User: The target is nitrous oxide reductase from Mesonia, possibly just one domain of it.

Target sequence: MKKLVAIFSFITLVSCSKEKQPIAYGEDSCDFCKMTIVDQIHGAEIVTDKGKVYKFDALECLIDFKHEMSKEKPEQFFTNHYLVPSELISAQTAVYLISENIPSPMGEFITAFPNREQAQKVQQEKGGAIYTWDEILDQQQN

Starting minibinder sequence: DDDVVYYVLYYYYYFYYYGAYYDGGRRALKRLIYFYEQYKAGKLTPEELRFRIEALRRRFRRRLRRRLRRR

The two are predicted to dock like this:
């Protein structure tokens, strides 16, 4: 009886995961601009198709780094957001407010939100313009 | 630090020149001024300011190349 249970339990599976990683604020450096990442609502992250993680102090640094990538294929994009400091959400489904009344580390003043309703609430107080992910990519290209 | 101030002045006029013909130049200039204000306020070291200006230059060059190819 005990020997059969031991044989059954010796099988272990090693799983490689291509998951986002937490940003260590005050310790991690932006992979584009090299500044220490300290702002808990403006950081960003890329996970590549091979599971490499790149971290950024601002969304525009992520966008600039993405354009400079040549050998690695970015697969997943994450951003901090206004509602829960240090939380990373999908950058592709987030909604963005550009408002100079919400200071940001790299001066593009881009702040992410989980949805349009939450962005609109802050827009009423701070002003500015609301963008989707694709619109922010286009705005940062021009 | 005097060297970083000359570096800022170089890019000030560089982006100002392009701002007459390209909105990306005016945007880059606004960002440069923002970084310089942070530096004057003691929020950035000279090295940190240089890093931000280099990031700005790389973005500007990429955008300018794209604009020229669309002509």

Every structure and effect on binding here is a computed prediction, not a measurement.

If the binder takes the edit phenylalanine 51 to arginine, what outcome do you anticipate?

Reply: A predicted improvement, so this mutant becomes the parent. In the binder's third helix, Phe51 only rests against Lys34 in a target loop. Arg51 keeps that contact, hydrogen bonds to the Lys34 backbone and reaches the target's Met35. The gain may come from a side chain that offers both a long stem for packing and a hydrogen-bonding tip.

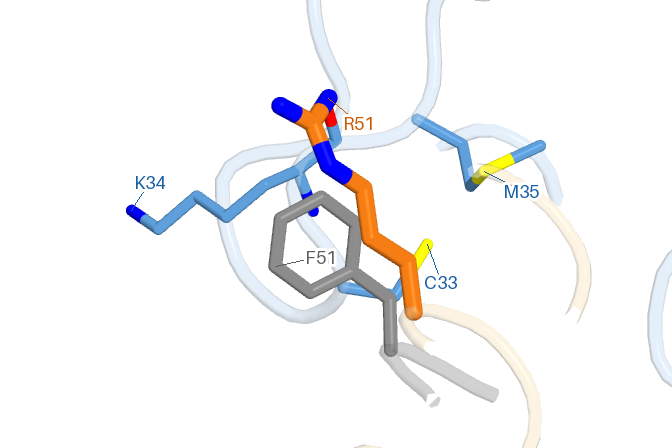
Phenylalanine 51 to arginine, with the old side chain gray, the new one orange, and the target's Cys33, Lys34 and Met35 blue. Each close-up shows one of several predicted models, with close polar atoms joined by dashes; some don't hold up in repeat predictions, and the text doesn't count them.

User: Does arginine 59 to tyrosine make the binder bind better?

Reply: No, it is predicted to bind worse than the parent. Arg59, in the third helix, lies against the target's Glu60 and forms salt bridges with its Asp64 and Glu108. Tyrosine merely leans on Asp64. A bulky, largely nonpolar ring is probably a poor partner for this acidic patch.

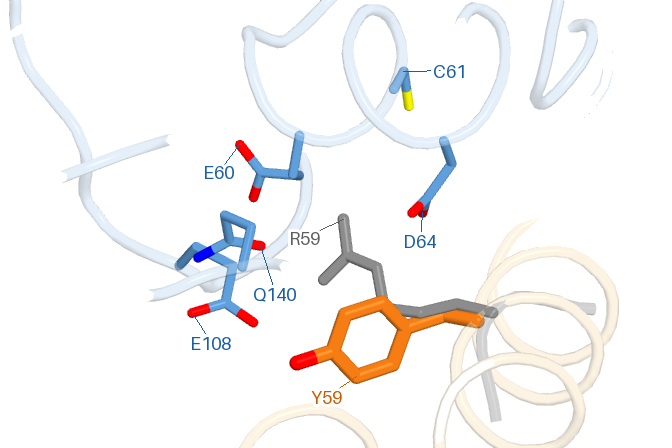
Arginine 59 to tyrosine, with the target's Glu60, Asp64 and Glu108.

User: How would binding shift with glutamate 48 to isoleucine?

Reply: It is expected to weaken. Both side chains touch the target's Met35 from the third helix, so the more hydrophobic one finds no new partner. The binder's Arg52 also loses its packing against the target's Pro105, which may contribute.

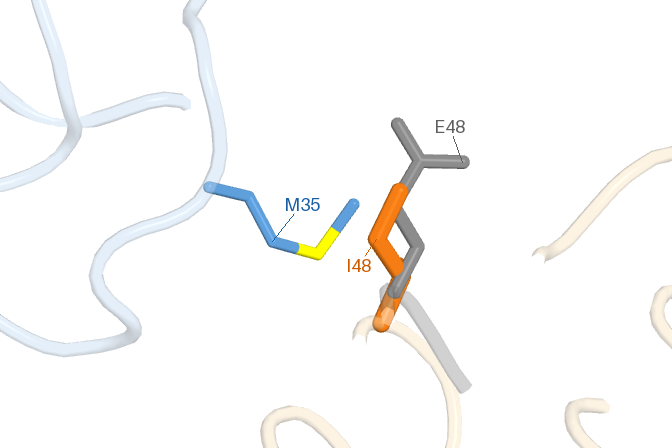
Glutamate 48 to isoleucine, beside the target's Met35.

User: Would ordering arginine 27 to tyrosine give me a better binder?

Reply: No, a far worse one by prediction. In the parent, Arg27 reaches from the second helix to hydrogen bond with the backbone of Asn142, the last residue of the target sequence. The mutant cannot be placed reliably on the target. A stiff, neutral ring may be unable to stand in for a flexible, positive side chain here.

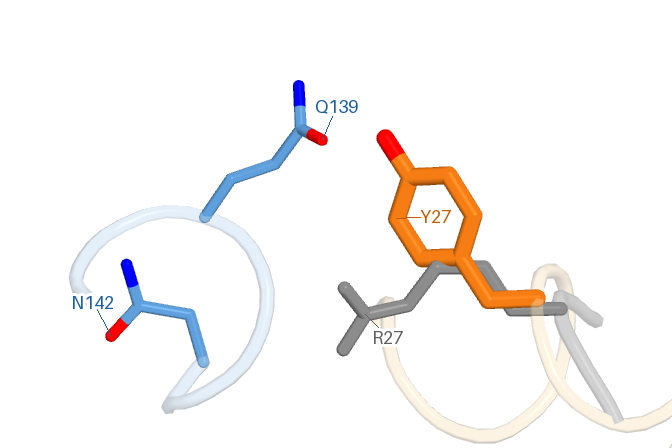
Arginine 27 to tyrosine, with the target's Gln139 and Asn142.

User: Does tyrosine 11 to phenylalanine make the binder stickier?

Reply: No, it is modelled as less sticky. The edit removes a hydroxyl in the first helix, but neither residue keeps any consistent contact with the target, so the contacts leave this decline unexplained.

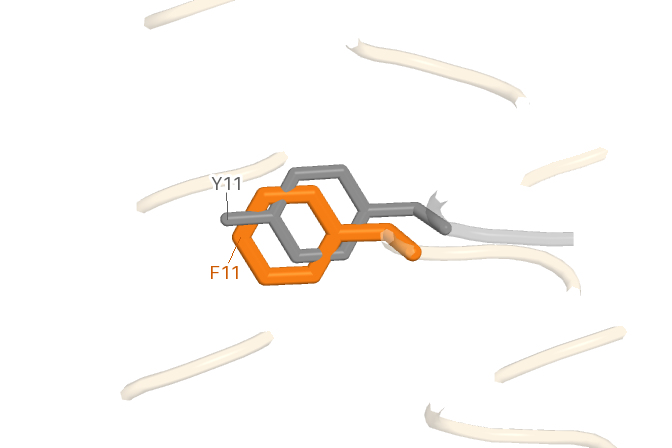
Tyrosine 11 to phenylalanine, with no target residue near enough to draw.

User: What would you anticipate from glutamate 48 to arginine?

Reply: A steep predicted decline. The parent's Glu48 sits against the target's Met35, while the mutant has no dependable binding arrangement. Since isoleucine also loses ground, the negative charge may be useful, perhaps balancing the binder's own Arg51 and Arg52 about a helical turn away. Another arginine would crowd positive charges together.

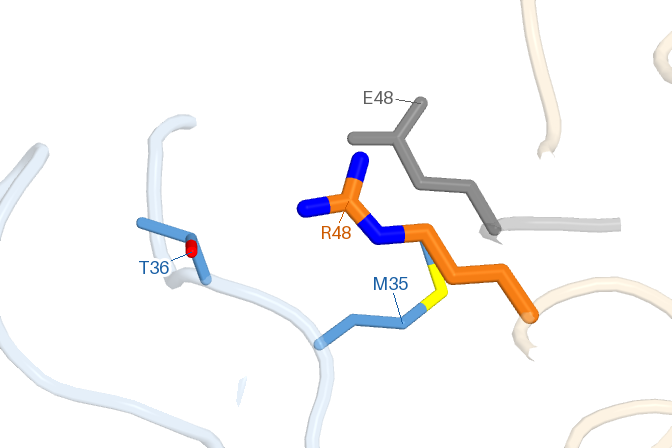
Glutamate 48 to arginine, with the target's Met35 and Thr36.

User: Does lysine 30 to histidine improve binding?

Reply: No, computed binding goes down. Lys30, in the second helix, forms a salt bridge with Glu100 in a target loop. Histidine, shorter and mostly uncharged, makes a hydrogen bond instead, probably a weaker substitute. The binder's Arg51 also loses its hydrogen bond to the target's Lys34 backbone.

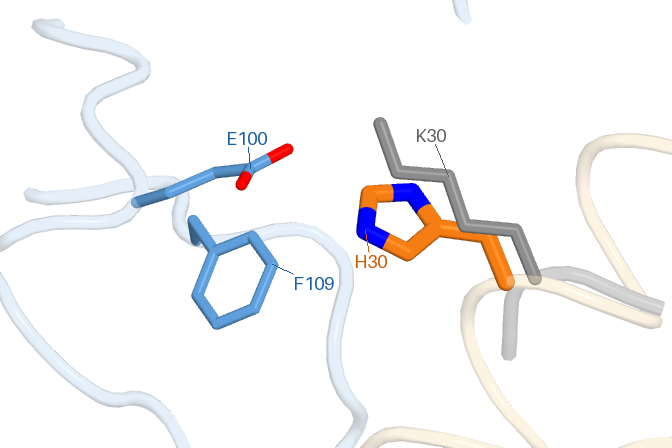
Lysine 30 to histidine, with the target's Glu100 and Phe109.

User: How would binding respond to arginine 52 to valine?

Reply: The prediction is that it weakens. From the third helix, Arg52 lies against the target's Met35, Pro105 and Met106, hydrogen bonds to the Pro105 backbone and forms a salt bridge with Asp57. Valine keeps only the methionine contacts, which suggests that hydrophobic packing alone falls short here.

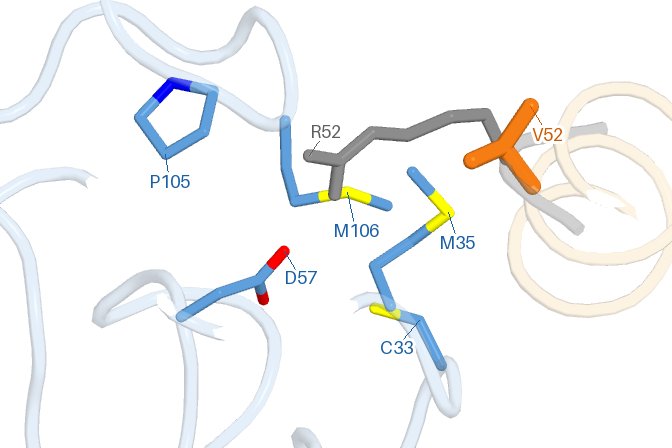
Arginine 52 to valine, with the target's Met35, Asp57, Pro105 and Met106.

User: Would I get a better binder by ordering phenylalanine 35 to tyrosine?

Reply: No, the predicted binder is much worse. Phe35, in the second helix, rests against the target's Met106, a natural pairing of an aromatic ring with methionine. The mutant's position on the target becomes uncertain. The added hydroxyl may lack room, or be costly to bury against that nonpolar side chain.

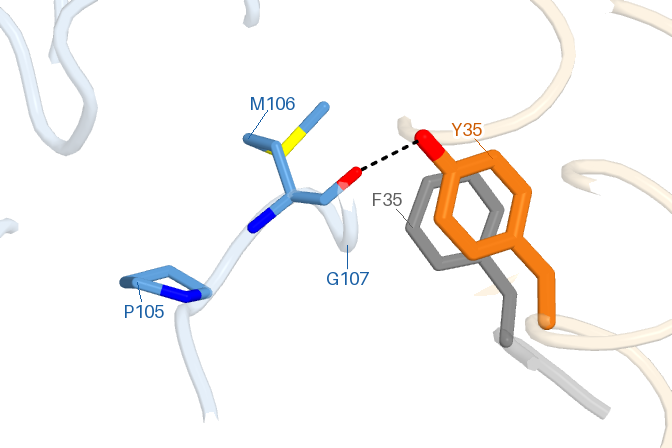
Phenylalanine 35 to tyrosine, with the target's Pro105, Met106 and Gly107.

User: Is the binder stickier with arginine 31 to leucine?

Reply: No, it is expected to be far less sticky. Arg31, in the second helix, lies along the target's Gly107 and Glu108, hydrogen bonding to the glycine backbone and forming a salt bridge with the glutamate. Leucine can make neither polar interaction, which may be why no convincing complex emerges.

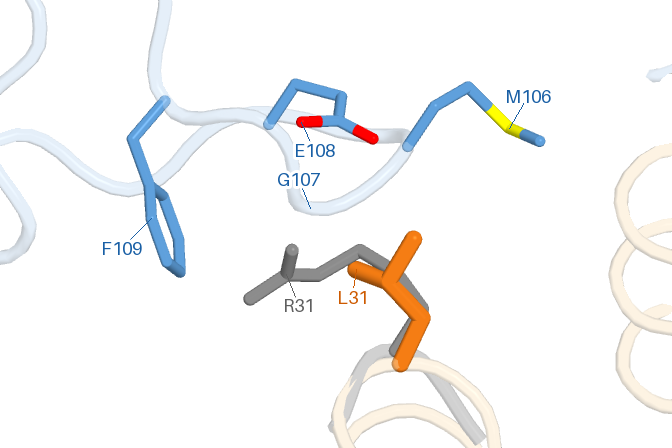
Arginine 31 to leucine, with the target's Met106, Gly107 and Glu108.

User: What outcome would you expect from leucine 44 to valine?

Reply: A predicted decline. Leu44, in a binder loop, only grazes the target's Met35, and the shorter valine has no lasting contact. The binder's Arg51 and Arg52 also stop packing against the target's Lys34 and Pro105, respectively, so leucine may help position the nearby third helix.

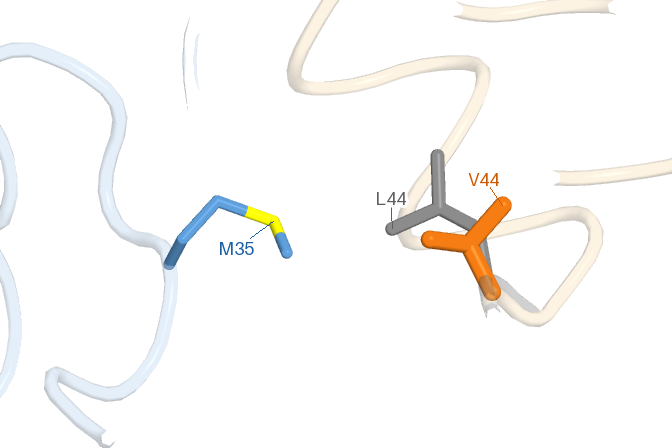
Leucine 44 to valine, near the target's Met35.

User: Does arginine 31 to glutamate help binding?

Reply: No, modelled binding falls sharply, and the mutant has no trustworthy placement. The edit puts a negative charge where the parent pairs with the target's Glu108, so repulsion is plausible. But neutral leucine also fares very badly, pointing to the loss of arginine's salt bridge and backbone hydrogen bond as the shared cause.

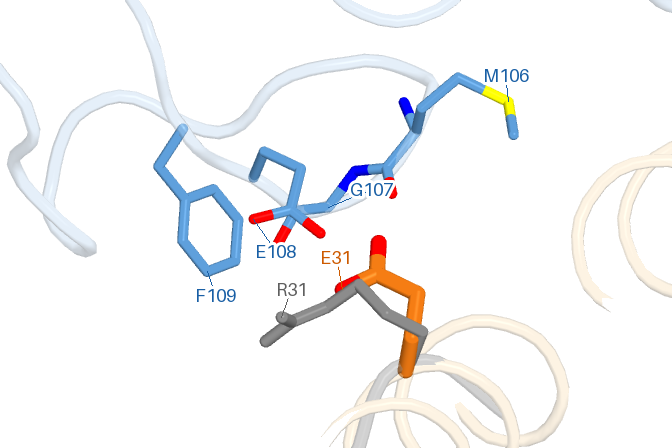
Arginine 31 to glutamate, laid onto the parent's pose, with the target's Gly107 and Glu108.

User: How would binding shift with arginine 52 to lysine?

Reply: It is predicted to stay about the same, so the parent is unchanged. Lysine keeps the contacts with the target's Met35 and Met106 and the hydrogen bond to its Pro105 backbone. The salt bridge to the target's Asp57 disappears, so it seems dispensable when a long, positive side chain still reaches that backbone.

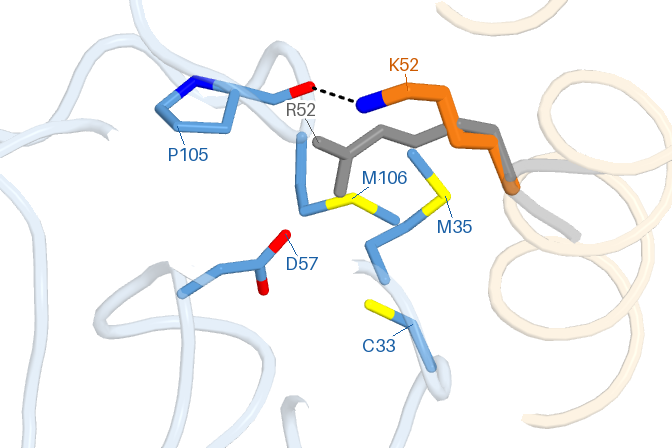
Arginine 52 to lysine, with the target's Met35, Asp57, Pro105 and Met106.

User: Would ordering arginine 52 to serine get me a better binder?

Reply: No, a worse one, going by the prediction. Serine just brushes the target's Met35 and Met106 and loses the bonds to its Pro105 and Asp57. Alongside valine and lysine, this suggests that the position needs length and a hydrogen-bond donor together.

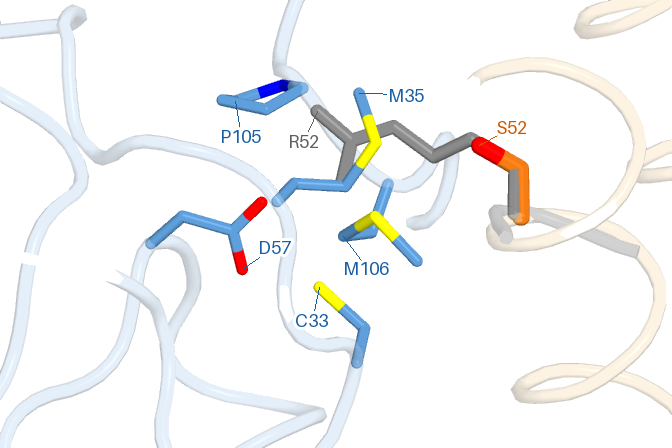
Arginine 52 to serine, with the target's Met35, Asp57, Pro105 and Met106.

User: Does arginine 63 to lysine make the binder stickier?

Reply: Yes, it is computed to be stickier, and this mutant becomes the parent. Both residues reach from the third helix to hydrogen bond with the target's Gln140 backbone and touch its Asn142, but lysine packs against Gln141 in place of Gln140. The binder's Arg27 also picks up a salt bridge to the target's Glu108 and a hydrogen bond to its Gln139 backbone. The slimmer lysine may fit this end of the target better.

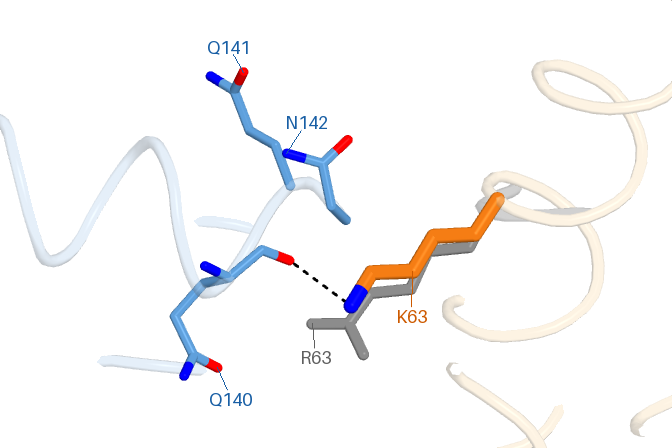
Arginine 63 to lysine, with the target's Gln140, Gln141 and Asn142.

User: What do you anticipate from arginine 59 to serine?

Reply: A predicted improvement, making this mutant the parent. Arg59 has salt bridges to the target's Asp64 and Glu108 and a hydrogen bond to its Gln140; serine simply hydrogen bonds to Asp64. Elsewhere, the binder's Tyr22 and Arg31 gain hydrogen bonds to the target backbone at Asn142 and Met106, respectively, while other contacts go, including the salt bridge from the binder's Arg52 to Asp57.

Tyrosine gives up the same Asp64 and Glu108 salt bridges in the earlier parent and fares worse, so removing the charge is unlikely to be the whole explanation. A small polar residue may let the surfaces settle together more comfortably.

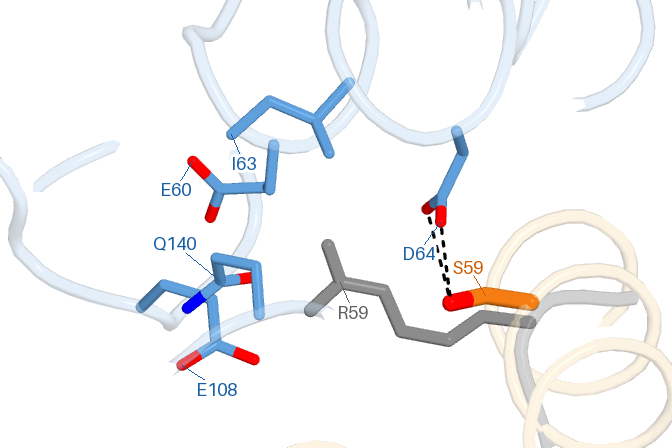
Arginine 59 to serine, with the target's Asp64, Glu108 and Gln140.

User: Does phenylalanine 35 to serine make the binder bind better?

Reply: No, it is expected to bind worse, and the parent stays. Serine loses the ring's contact with the target's Met106 and finds no stable replacement. With tyrosine also unfavorable, the position seems to prefer a sizeable, wholly nonpolar side chain.

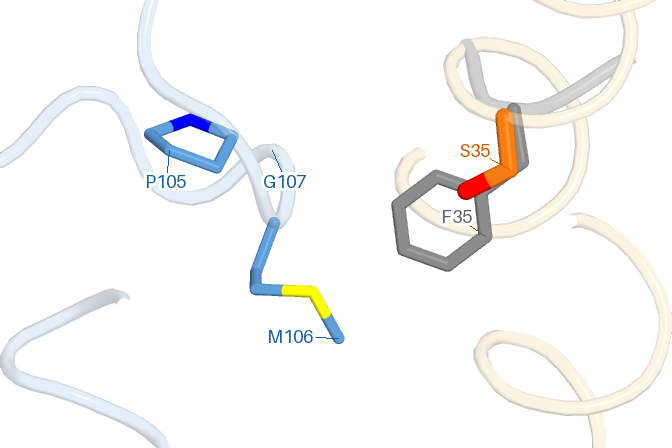
Phenylalanine 35 to serine, with the target's Pro105, Met106 and Gly107.

User: Which design comes out best overall?

Reply: The one combining phenylalanine 51 to arginine, arginine 63 to lysine and arginine 59 to serine. It is predicted to bind far better than the starting design, with a confidently modelled interface.

Final sequence: DDDVVYYVLYYYYYFYYYGAYYDGGRRALKRLIYFYEQYKAGKLTPEELRRRIEALRRSFRRKLRRRLRRR

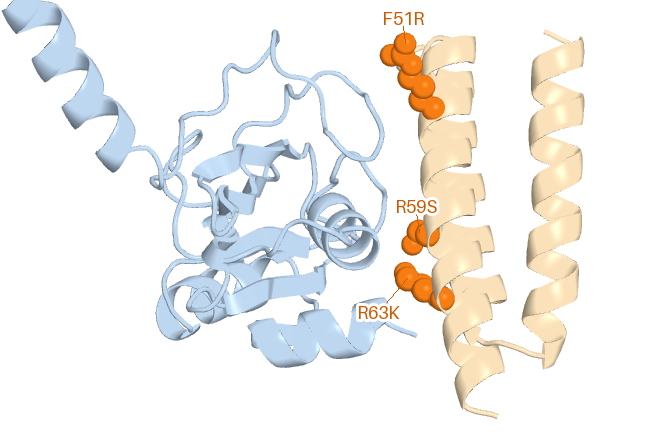
The whole final complex, with the target pale blue, the binder pale orange and the side chains that differ from the start as orange spheres.

User: What does this target want from a binder?

Reply: The predictions favor positive side chains that reach the target's acidic residues and exposed backbone, alongside packing against its methionines. In the binder's second helix, that means Arg27 for the target's Asn142 backbone, Lys30 for Glu100, Arg31 for Glu108 and the neighboring backbone, and Phe35 against Met106.

In the third helix, they favor Glu48 and Arg51 beside the target's Met35, arginine or lysine at 52 for the Pro105 backbone, a small polar Ser59 facing Asp64, and Lys63 for the Gln140 backbone. The binder's Tyr22, Tyr34, Ala55, Arg58, Arg62 and Arg66 also contact the target, but no mutant tests them.

The predictions most strongly disfavor tyrosine at binder positions 27 or 35, leucine or glutamate at 31, and arginine at 48. They also argue against short residues at 35 or 52, histidine at 30, isoleucine at 48 and tyrosine at 59, and for keeping Tyr11 and Leu44 despite their having little or no contact with the target.